Nanobody variants against a bacterial DUF2344 domain-containing protein

The starting design is a 120-residue nanobody that sits across helix, strand and loop segments of its target, a bacterial DUF2344 domain-containing protein.

Target sequence: MLRVRATFKKTGRAKYISHLDLNRCMLRTFRRSGLPIWYTEGFNPHPYYSFALALSLGFESECEILDFNITDDNMSMEEIRDRLNAVMPEGMGIISVAEQVQKITAIAKAEYSFSLSADSPDELLSEVEALIAAPEILIDKKTKKGIKTVDIKPDMEIISCTRSGNSVDIVMRLPAGTLTNYNPTLFCDALKKNGSGMFEAERFVRRAILCEDNSIFR

Starting nanobody sequence: DVQLVESGGGLVQAGGSLRLSCAASGFTISDYYMYWGRQAPGKGREWVSGISPRLSIAAYASSVKGRFTISRDNAKNTLYLQMNNLKPEDTALYYCARQVNSRGKREYYWGQGTQVTVSS

The predicted pose of the binder on its target:
């Protein structure tokens, strides 16, 4: 049995497919592919597959991870890729296929890029820089006991922050995995709480899925 | 061993200038958020200025913005605070600090501090 890890893209119009609809889409895709995928046991067997991380609605990526098993030990990774790509929906595609190396629990972080734009880009950049270098980054979270102020700075790593015309382009790393999965929209929430709030956030892309040591998860 | 050693404090008249230095050893300062804080007699510790890892993005408390400048020299592994137009309310023991973040938890390494006294 081949334990397969596929890297796939989700771009263009496909970024509007919810994770729930993505699961339904992949079930149909596996059935149409004709691949000898391993089926779950029980009364209602179905193709077994697992996404390493959910991708938020409206985000693009070329590094998403899909795990599944192929019962034909002699099937090539290239044939697996080609059969899936023949039936994948528009905006989705398999970039690479390989054997599973690391357990999903080795995922620790994800890297994202996005852009903030505003009518006053100098003021926006000043607010962004102040937030990045401040001793804490506070947001308000709703809990069962009410609103709680939380410091998210220990959980954020800013990789780059650059001005481009009317926008500020940010690259950051955030905790990711089966237990914790933070969105870069948390930074946007903090910026709204601590600044003017006069900006648009756009072009969210997951750039990489990383282990604790910042190596690429594989 | 991690060490932070501040220097450059002293007695200065209002309107004067000082440059504080923080020599770091046992770690590379460009890999961490680095801060200056201060503590006036009978008061709590106040954050003064910070600088981001690698990118050198700086921020300042409102009370010092426009007067103070944080910088670092990676080759000397040294953090600086240029203090201009000093006021009596700037009188305090000044510390540099390294912030270490682990998941959900912050720890700080503080130096012993250097005294700045601003006379009227």
């Amino acid at each position: 049995m081949l334990r397969v890890r596929a890297t796939f893209k989700k771009t263009g119009r496909a970024k509007y497919i919810s994770h729930l609809d993505l699961n339904r889409c992949m079930l149909r895709t596996f059935r149409r592919s004709g691949l000898p995928i391993w089926y779950t046991e029980g009364f209602n067997p179905h193709p077994y597959y697992s996404f390493a991380l959910a991708l938020s609605l409206g985000f693009e990526s070329e590094c998403e991870i899909l795990d599944f098993n192929i019962t034909d030990d002699n099937m090539s990774m290239e044939e697996i890729r080609d059969r899936l790509n023949a039936v994948m929906p528009e905006g989705m595609g398999i970039i690479s296929v390989a054997e599973q190396v690391q357990k999903i629990t080795a995922i620790a972080k994800a890297e994202y890029s996005f852009s903030l734009s505003a009518d006053s880009p100098d003021e926006l950049l000043s607010e962004v820089e102040a937030l990045i270098a401040a001793p804490e980054i506070l947001i308000d979270k709703k809990t069962k006991k009410g609103i709680k102020t939380v410091d998210i700075k220990p959980d954020m790593e800013i990789i780059s922050c650059t001005r481009s015309g009317n926008s500020v382009d940010i690259v950051m790393r955030l905790p990711a995995g089966t237990l914790t999965n933070y969105n870069p929209t948390l930074f946007c929430d903090a910026l709204k709480k601590n600044g003017s709030g006069m900006f648009e956030a756009e072009r969210f892309v997951r750039r990489a899925i990383l282990c604790e040591d910042n190596s690429i998860f594989r | 061993d991690v060490q932070l050693v501040e220097s450059g404090g002293g007695l200065v008249q209002a309107g004067g200038s000082l440059r504080l230095s923080c020599a770091a050893s046992g770690f590379t300062i460009s890999d961490y958020y680095m801060y200056w804080g201060r503590q006036a007699p009978g008061k709590g510790r106040e954050w003064v200025s910070g600088i981001s890892p690698r990118l050198s993005i700086a921020a300042y408390a409102s009370s010092v913005k426009g007067r103070f400048t944080i910088s670092r020299d990676n080759a000397k592994n040294t953090l600086y605070l240029q203090m201009n137009n000093l006021k009596p309310e700037d009188t305090a023991l000044y510390y540099c600090a390294r912030q270490v973040n682990s998941r959900g938890k912050r720890e700080y390494y503080w130096g012993q501090g250097t005294q700045v006294t601003v006379s009227s």

Numbering is sequential along each chain. In the binder's CDR2 loop, Leu55 lies on the target strand from Ile158 to Ser160, while Ile57 and Ala59 cover target helix residues Glu129, Ala130, Ile132 and Ala133. In CDR1, Tyr33 rests against target Lys153, and Tyr35 joins framework Trp47 at target Pro135. CDR3 reaches target Pro154 and the acidic Glu136, Asp151 and Asp155.

All structures come from a model, and their effects on binding are computed, not measured. Each candidate applies several swaps to the template, the best design so far.

The first candidate changes tyrosine 35 to tryptophan and alanine 58 to methionine, and the predicted effect is strongly negative. Tyr35 rests on target Pro135 in the template, and Ala58 grazes target Glu129 and Ala133. The candidate has no reliable placement, perhaps because the larger side chains crowd these sites.

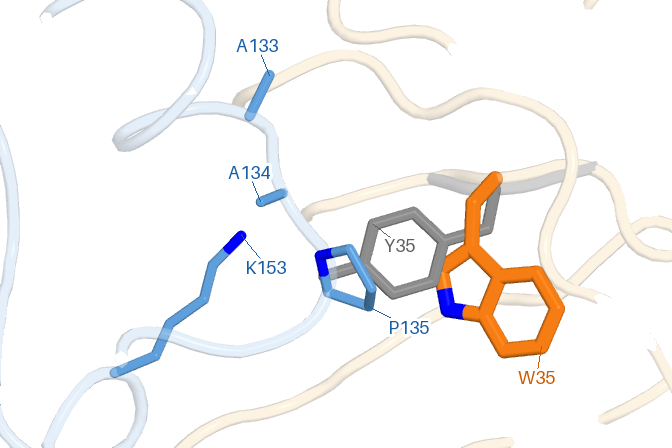
Tyrosine 35 to tryptophan is overlaid on the template's pose near target Pro135 and Lys153, with the old side chain gray, the new one orange and target residues blue. Here and below, any dashes link polar atoms that lie close in one sampled model; some don't hold up in repeat predictions, and the text doesn't count them.

Swapping isoleucine 57 to phenylalanine, asparagine 101 to tyrosine and tyrosine 108 to phenylalanine makes binding far less likely, by the model. Ile57 normally fits against target Glu129 and Ile132, Asn101 meets target Pro154, and binder Tyr108 skims target Pro135. The new rings at 57 and 101 may be too bulky, but no dependable complex emerges to show this.

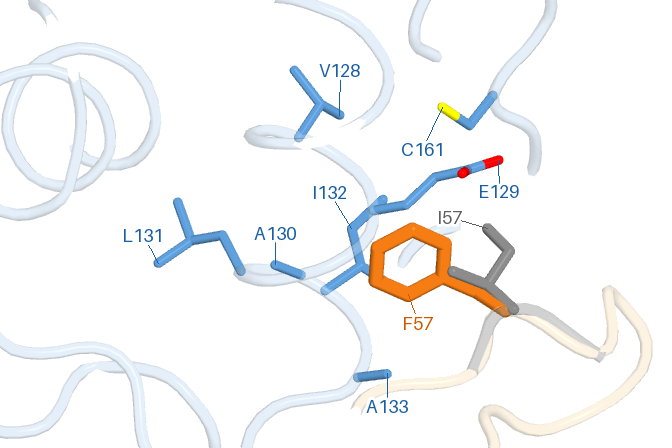
Isoleucine 57 to phenylalanine is overlaid on the template's pose beside target Glu129, Ile132 and Cys161.

Tyrosine 33 to leucine with isoleucine 57 to tyrosine has a large negative predicted effect. The swaps remove the ring lying against target Lys153 and introduce one beside target Ile132. Either could spoil the fit, and the binder's position becomes uncertain.

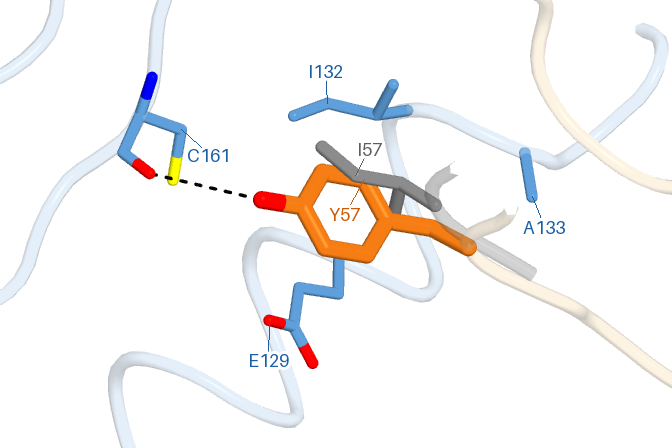
Isoleucine 57 to tyrosine is shown with target Glu129, Ile132, Ala133 and Cys161.

With leucine 55 to arginine and asparagine 101 to glycine, the nanobody is much less likely to bind, by the model. A long, charged side chain replaces the hydrophobic one on target Ile158 to Ser160, and glycine has no side chain to offer target Pro154. Lost packing is plausible, though the new contacts cannot be assigned.

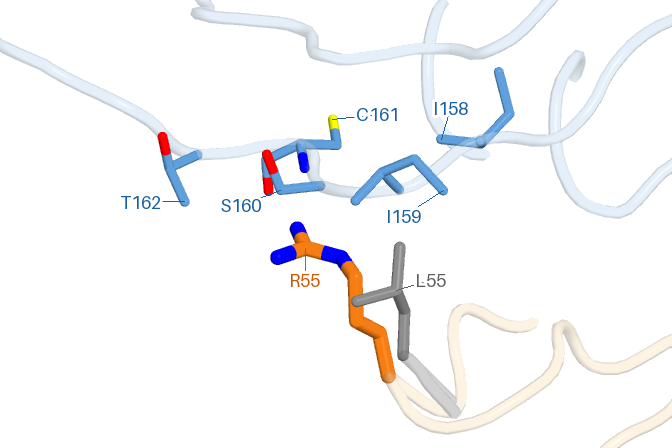
Leucine 55 to arginine is overlaid on the template's pose along target Ile158 to Thr162.

For glutamine 99 to glutamate and serine 102 to glycine, the predicted effect is positive, and this candidate becomes the template. Position 99 gives up faint contact with target Pro135 and Lys153, while Gly102 now brushes target Pro154. Elsewhere, binder Arg103 gains a salt bridge to target Glu212, and Tyr33 a hydrogen bond to the backbone of target Ile132. In exchange, Asn101 stops packing against target Pro154, and Arg106 loses its hydrogen bond to the backbone of target Pro135. The benefit may therefore come from CDR3 settling differently.

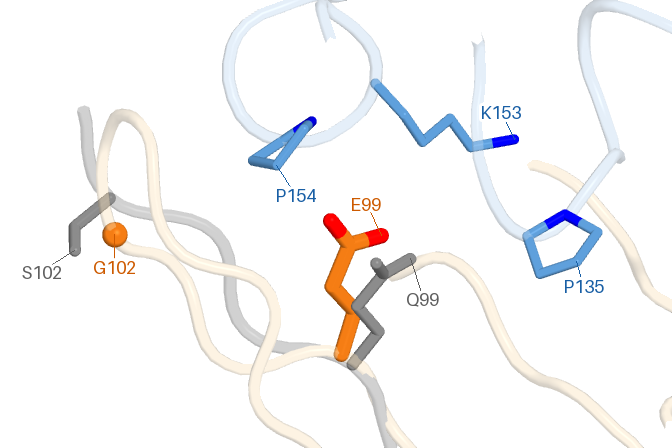
Glutamine 99 to glutamate and serine 102 to glycine appear with target Pro135, Lys153 and Pro154.

Changing isoleucine 57 to arginine and arginine 103 to tyrosine is strongly negative in the prediction. In the template, Arg103 pairs with target Glu212, hydrogen-bonds to the backbone of target Ala108 and lies against target Asp155 and Pro175. Tyrosine lacks its charge, while Arg57 brings charge toward hydrophobic target Ile132 and Cys161. Either mismatch could explain why no convincing complex forms.

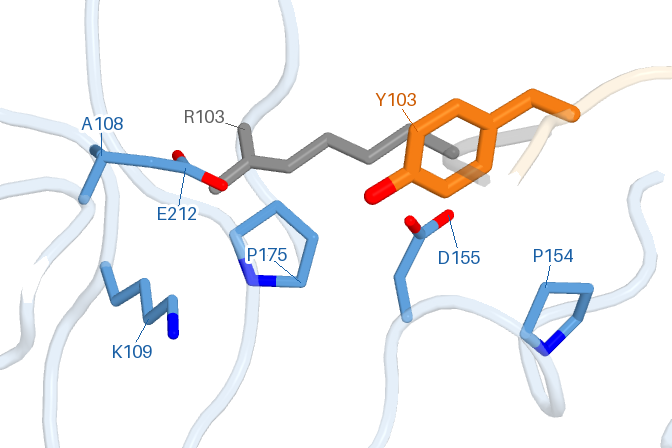
Arginine 103 to tyrosine is overlaid on the template's pose near target Ala108, Asp155, Pro175 and Glu212.

The combination of alanine 58 to threonine, lysine 105 to threonine and arginine 106 to lysine is more likely to bind, by the model, and all three swaps carry forward. Lys106 keeps arginine's salt bridges to target Glu136 and Asp151, with less packing against Glu136. Thr58 adds a glancing contact with target Ala130, and position 105 still only brushes target Pro154. These small differences do not explain the gain.

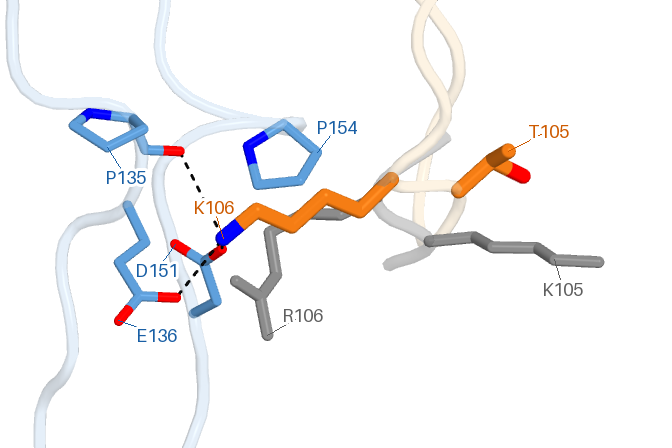
Arginine 106 to lysine and lysine 105 to threonine appear with target Pro135, Glu136, Asp151 and Pro154.

Serine 52 to leucine, leucine 55 to alanine and isoleucine 57 to arginine together make predicted binding far less likely. Ser52 only grazes target Ile132, where Ile57 already packs. The swaps add bulk and charge there while trimming the side chain on target Ile158 and Ser160. The model cannot place this binder reliably, suggesting that CDR2 no longer fits.

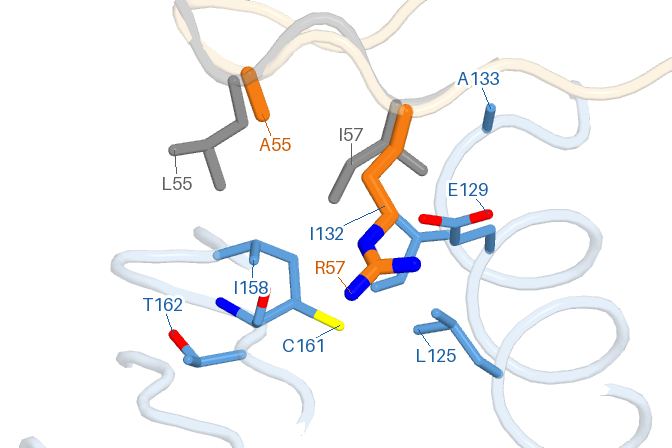
Isoleucine 57 to arginine and leucine 55 to alanine are overlaid on the template's pose near target Glu129, Ile132 and Ile158.

The predicted effect of arginine 103 to leucine, lysine 106 to arginine and tyrosine 108 to leucine is large and negative. Leu103 merely skims target Pro154 and Asp155, losing arginine's links to target Ala108, Pro175 and Glu212. Arg106 bridges to target Asp151 but not Glu136, and binder position 108 loses its light touch on target Pro135. The missing charge pairs are a likely cause.

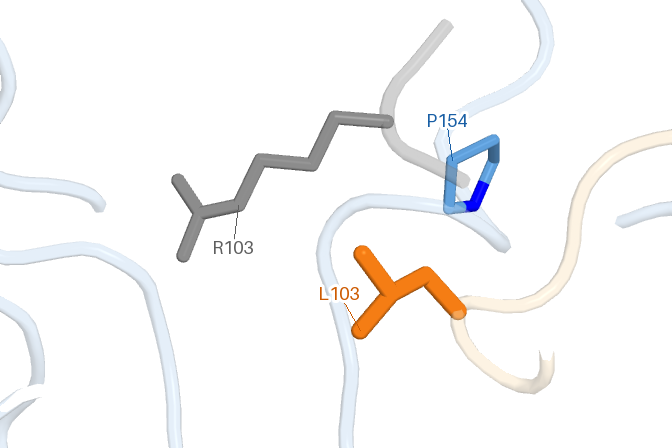
Arginine 103 to leucine appears beside target Pro154, with the template overlaid on the candidate's pose.

A candidate carrying threonine 58 to alanine, arginine 103 to leucine and lysine 106 to arginine is also much less likely to bind, by the model. Here Arg106 keeps its bridges to target Glu136 and Asp151, and Ala58 still grazes the target helix. Leu103 rests on target Asp155 but cannot replace the bonds to target Ala108 and Glu212. This points toward the loss of Arg103, although that swap is not isolated.

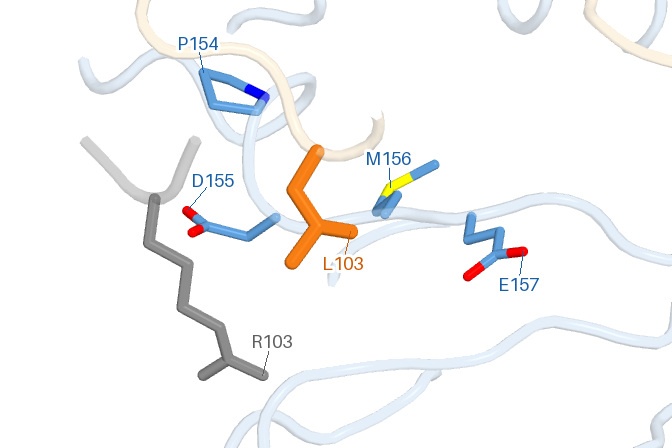
Arginine 103 to leucine appears near target Pro154 to Glu157, with the template overlaid on the candidate's pose.

Glutamate 99 to glutamine, glycine 102 to serine and tyrosine 108 to valine have a positive predicted effect, giving a new template. The restored Gln99 hydrogen-bonds to the backbone of target Pro135, whereas glutamate only brushes target Lys153. Position 102 stays in light contact with target Pro154, and binder Val108 makes no lasting contact. Asn101 regains its packing against target Pro154 as Arg103 leaves target Pro175. Glutamine's amide can donate a hydrogen bond where glutamate's carboxylate cannot, which may contribute, but the gain belongs to the three swaps together.

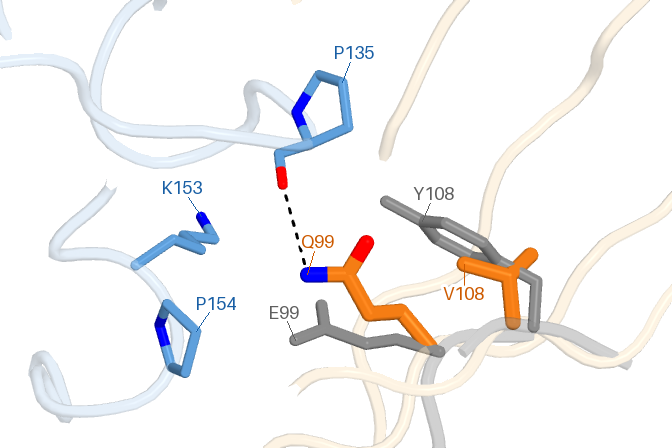
Glutamate 99 to glutamine and tyrosine 108 to valine appear with target Pro135, Lys153 and Pro154.

Swapping tyrosine 33 to glutamine, alanine 59 to methionine and asparagine 101 to tryptophan sharply lowers the modelled likelihood of binding. In the template, Tyr33 and Asn101 both lean on target Lys153, and Ala59 sits against target Ala130 and Ala133. Such a close approach probably leaves little room for methionine, though the candidate's geometry is unresolved.

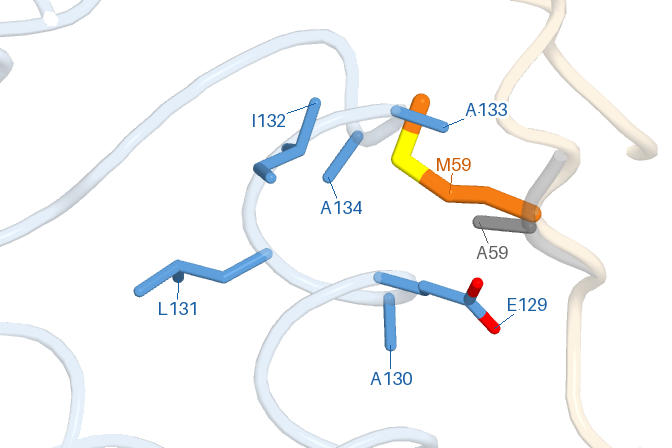
Alanine 59 to methionine is overlaid on the template's pose against target Glu129 to Ala134.

For tyrosine 35 to threonine with isoleucine 57 to tyrosine, the prediction is strongly negative. Aromatic rings stack well on proline, and threonine removes the one on target Pro135. Tyr57 may also overfill the site among target Glu129, Ile132 and Cys161. No trustworthy pose is available to separate these explanations.

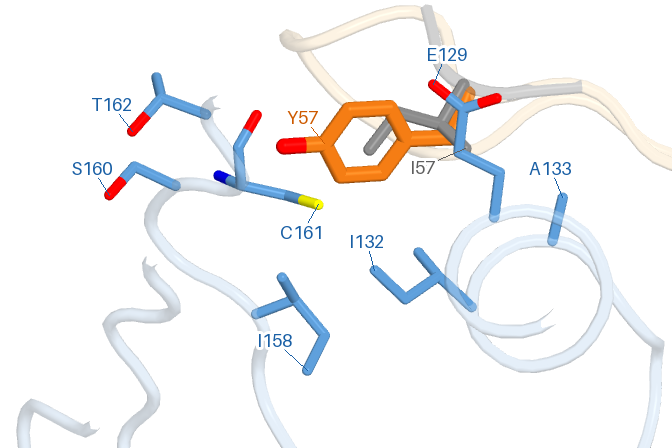
Isoleucine 57 to tyrosine is overlaid on the template's pose near target Glu129, Ile132, Ile158 and Cys161.

Changing tyrosine 33 to tryptophan, asparagine 101 to glutamine and arginine 103 to valine leaves the nanobody far less likely to bind, by the model. The first two swaps keep similar chemistry but enlarge the side chains around target Lys153, and valine cannot pair with target Glu212. Crowding, lost charge or both may account for the lack of a settled placement.

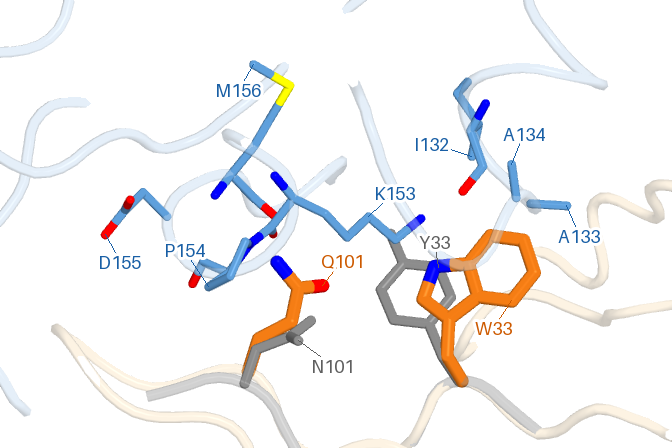
Tyrosine 33 to tryptophan and asparagine 101 to glutamine are overlaid on the template's pose near target Ile132, Lys153 and Pro154.

Threonine 58 to isoleucine with glycine 104 to tyrosine produces a large negative predicted effect. Thr58 only skims target Glu129 and Ala133, whereas Gly104 makes a backbone hydrogen bond with target Asp155. A side chain at 104 could obstruct that approach or reshape the loop, but the modelled complex is too uncertain to tell.

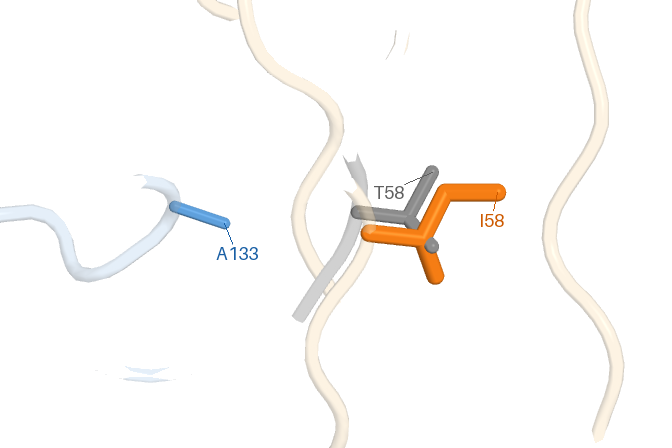
Threonine 58 to isoleucine is shown beside target Ala133.

With tyrosine 33 to phenylalanine and glycine 104 to aspartate, binding is much less likely, by the model. Phenylalanine retains the ring that meets target Lys153, dropping only the hydroxyl, while aspartate would put a negative charge beside target Asp155. Repulsion or the loss of glycine's compactness is a reasonable inference, with no reliable structure to confirm it.

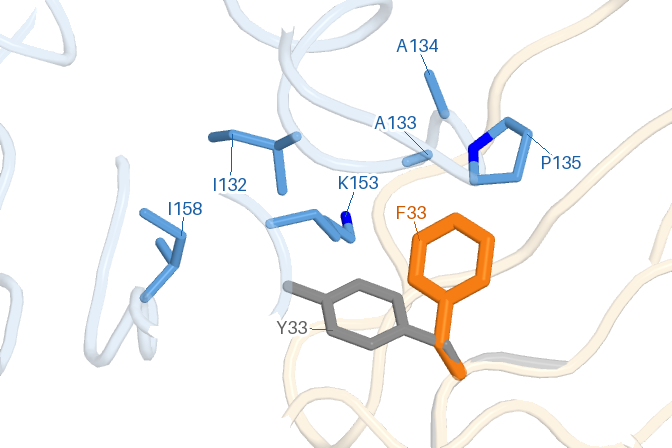
Tyrosine 33 to phenylalanine is overlaid on the template's pose near target Ile132, Pro135 and Lys153.

The predicted effect of glycine 50 to isoleucine and leucine 55 to valine is strongly negative. Gly50 lies just within reach of target Ala133, so a branched side chain may push the helix away. Valine also shortens the side chain covering target Ile158 to Ser160. The model finds no clear way to seat this candidate.

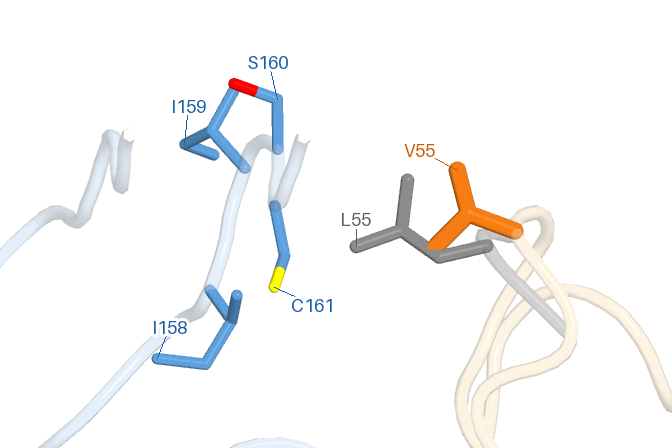
Leucine 55 to valine is overlaid on the template's pose along target Ile158 to Cys161.

Arginine 54 to glutamine with leucine 55 to valine makes the nanobody less likely to bind, by the model. Gln54 loses arginine's salt bridge to target Glu157, and Val55 only grazes target Ile159 and Ser160, no longer reaching Ile158. Because Val55 still allows a pose here, Ile50 probably contributes to the preceding candidate's larger drop.

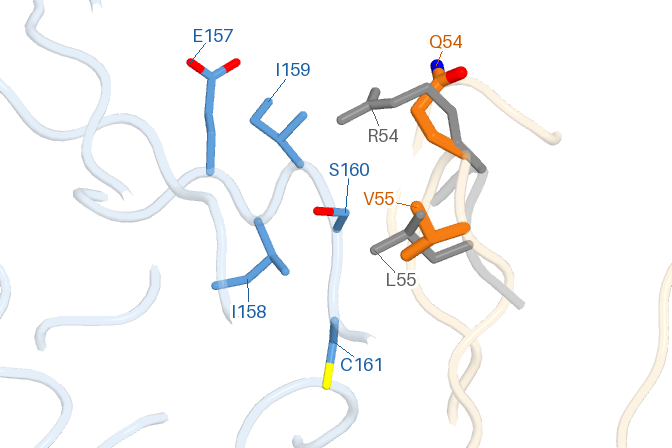
Leucine 55 to valine and arginine 54 to glutamine appear along target Glu157 to Cys161.

The best design overall is the template set by the eleventh candidate. It differs from the start by alanine 58 to threonine, lysine 105 to threonine, arginine 106 to lysine and tyrosine 108 to valine. By the model it is far more likely to bind than the start, although confidence in its interface is moderate.

Final nanobody sequence: DVQLVESGGGLVQAGGSLRLSCAASGFTISDYYMYWGRQAPGKGREWVSGISPRLSITAYASSVKGRFTISRDNAKNTLYLQMNNLKPEDTALYYCARQVNSRGTKEVYWGQGTQVTVSS

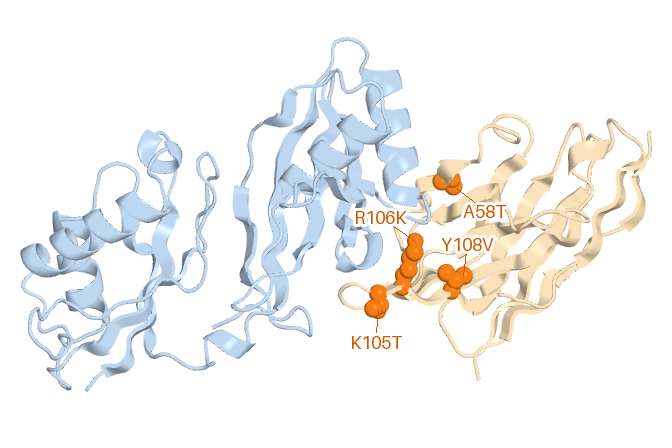
The whole final complex shows the target in pale blue and the binder in pale orange, with side chains that differ from the start as orange spheres.

Against this target, the predictions favor positive binder side chains opposite its acidic residues: Arg103 for Glu212, Arg54 for Glu157, and Lys106 for Asp151. They favor medium-sized aliphatic residues in CDR2, with Leu55 on the target strand and Ile57 against target Ile132 and Cys161. Tyr33 supplies a ring for target Lys153, and Tyr35 and Trp47 do the same for target Pro135. Amides suit binder positions 99, which bonds to that proline's backbone, and 101, which rests on target Lys153 and Pro154. Close approaches appear to need the binder's small Gly50, Ala59 and Gly104.

Since the swaps come in groups, each preference remains an inference. Taken together, the predictions favor avoiding rings or charge at binder position 57, shorter or charged residues at 55, added bulk at 50, 59 and 104, replacement of the tyrosines at 33 and 35, and uncharged residues at 103.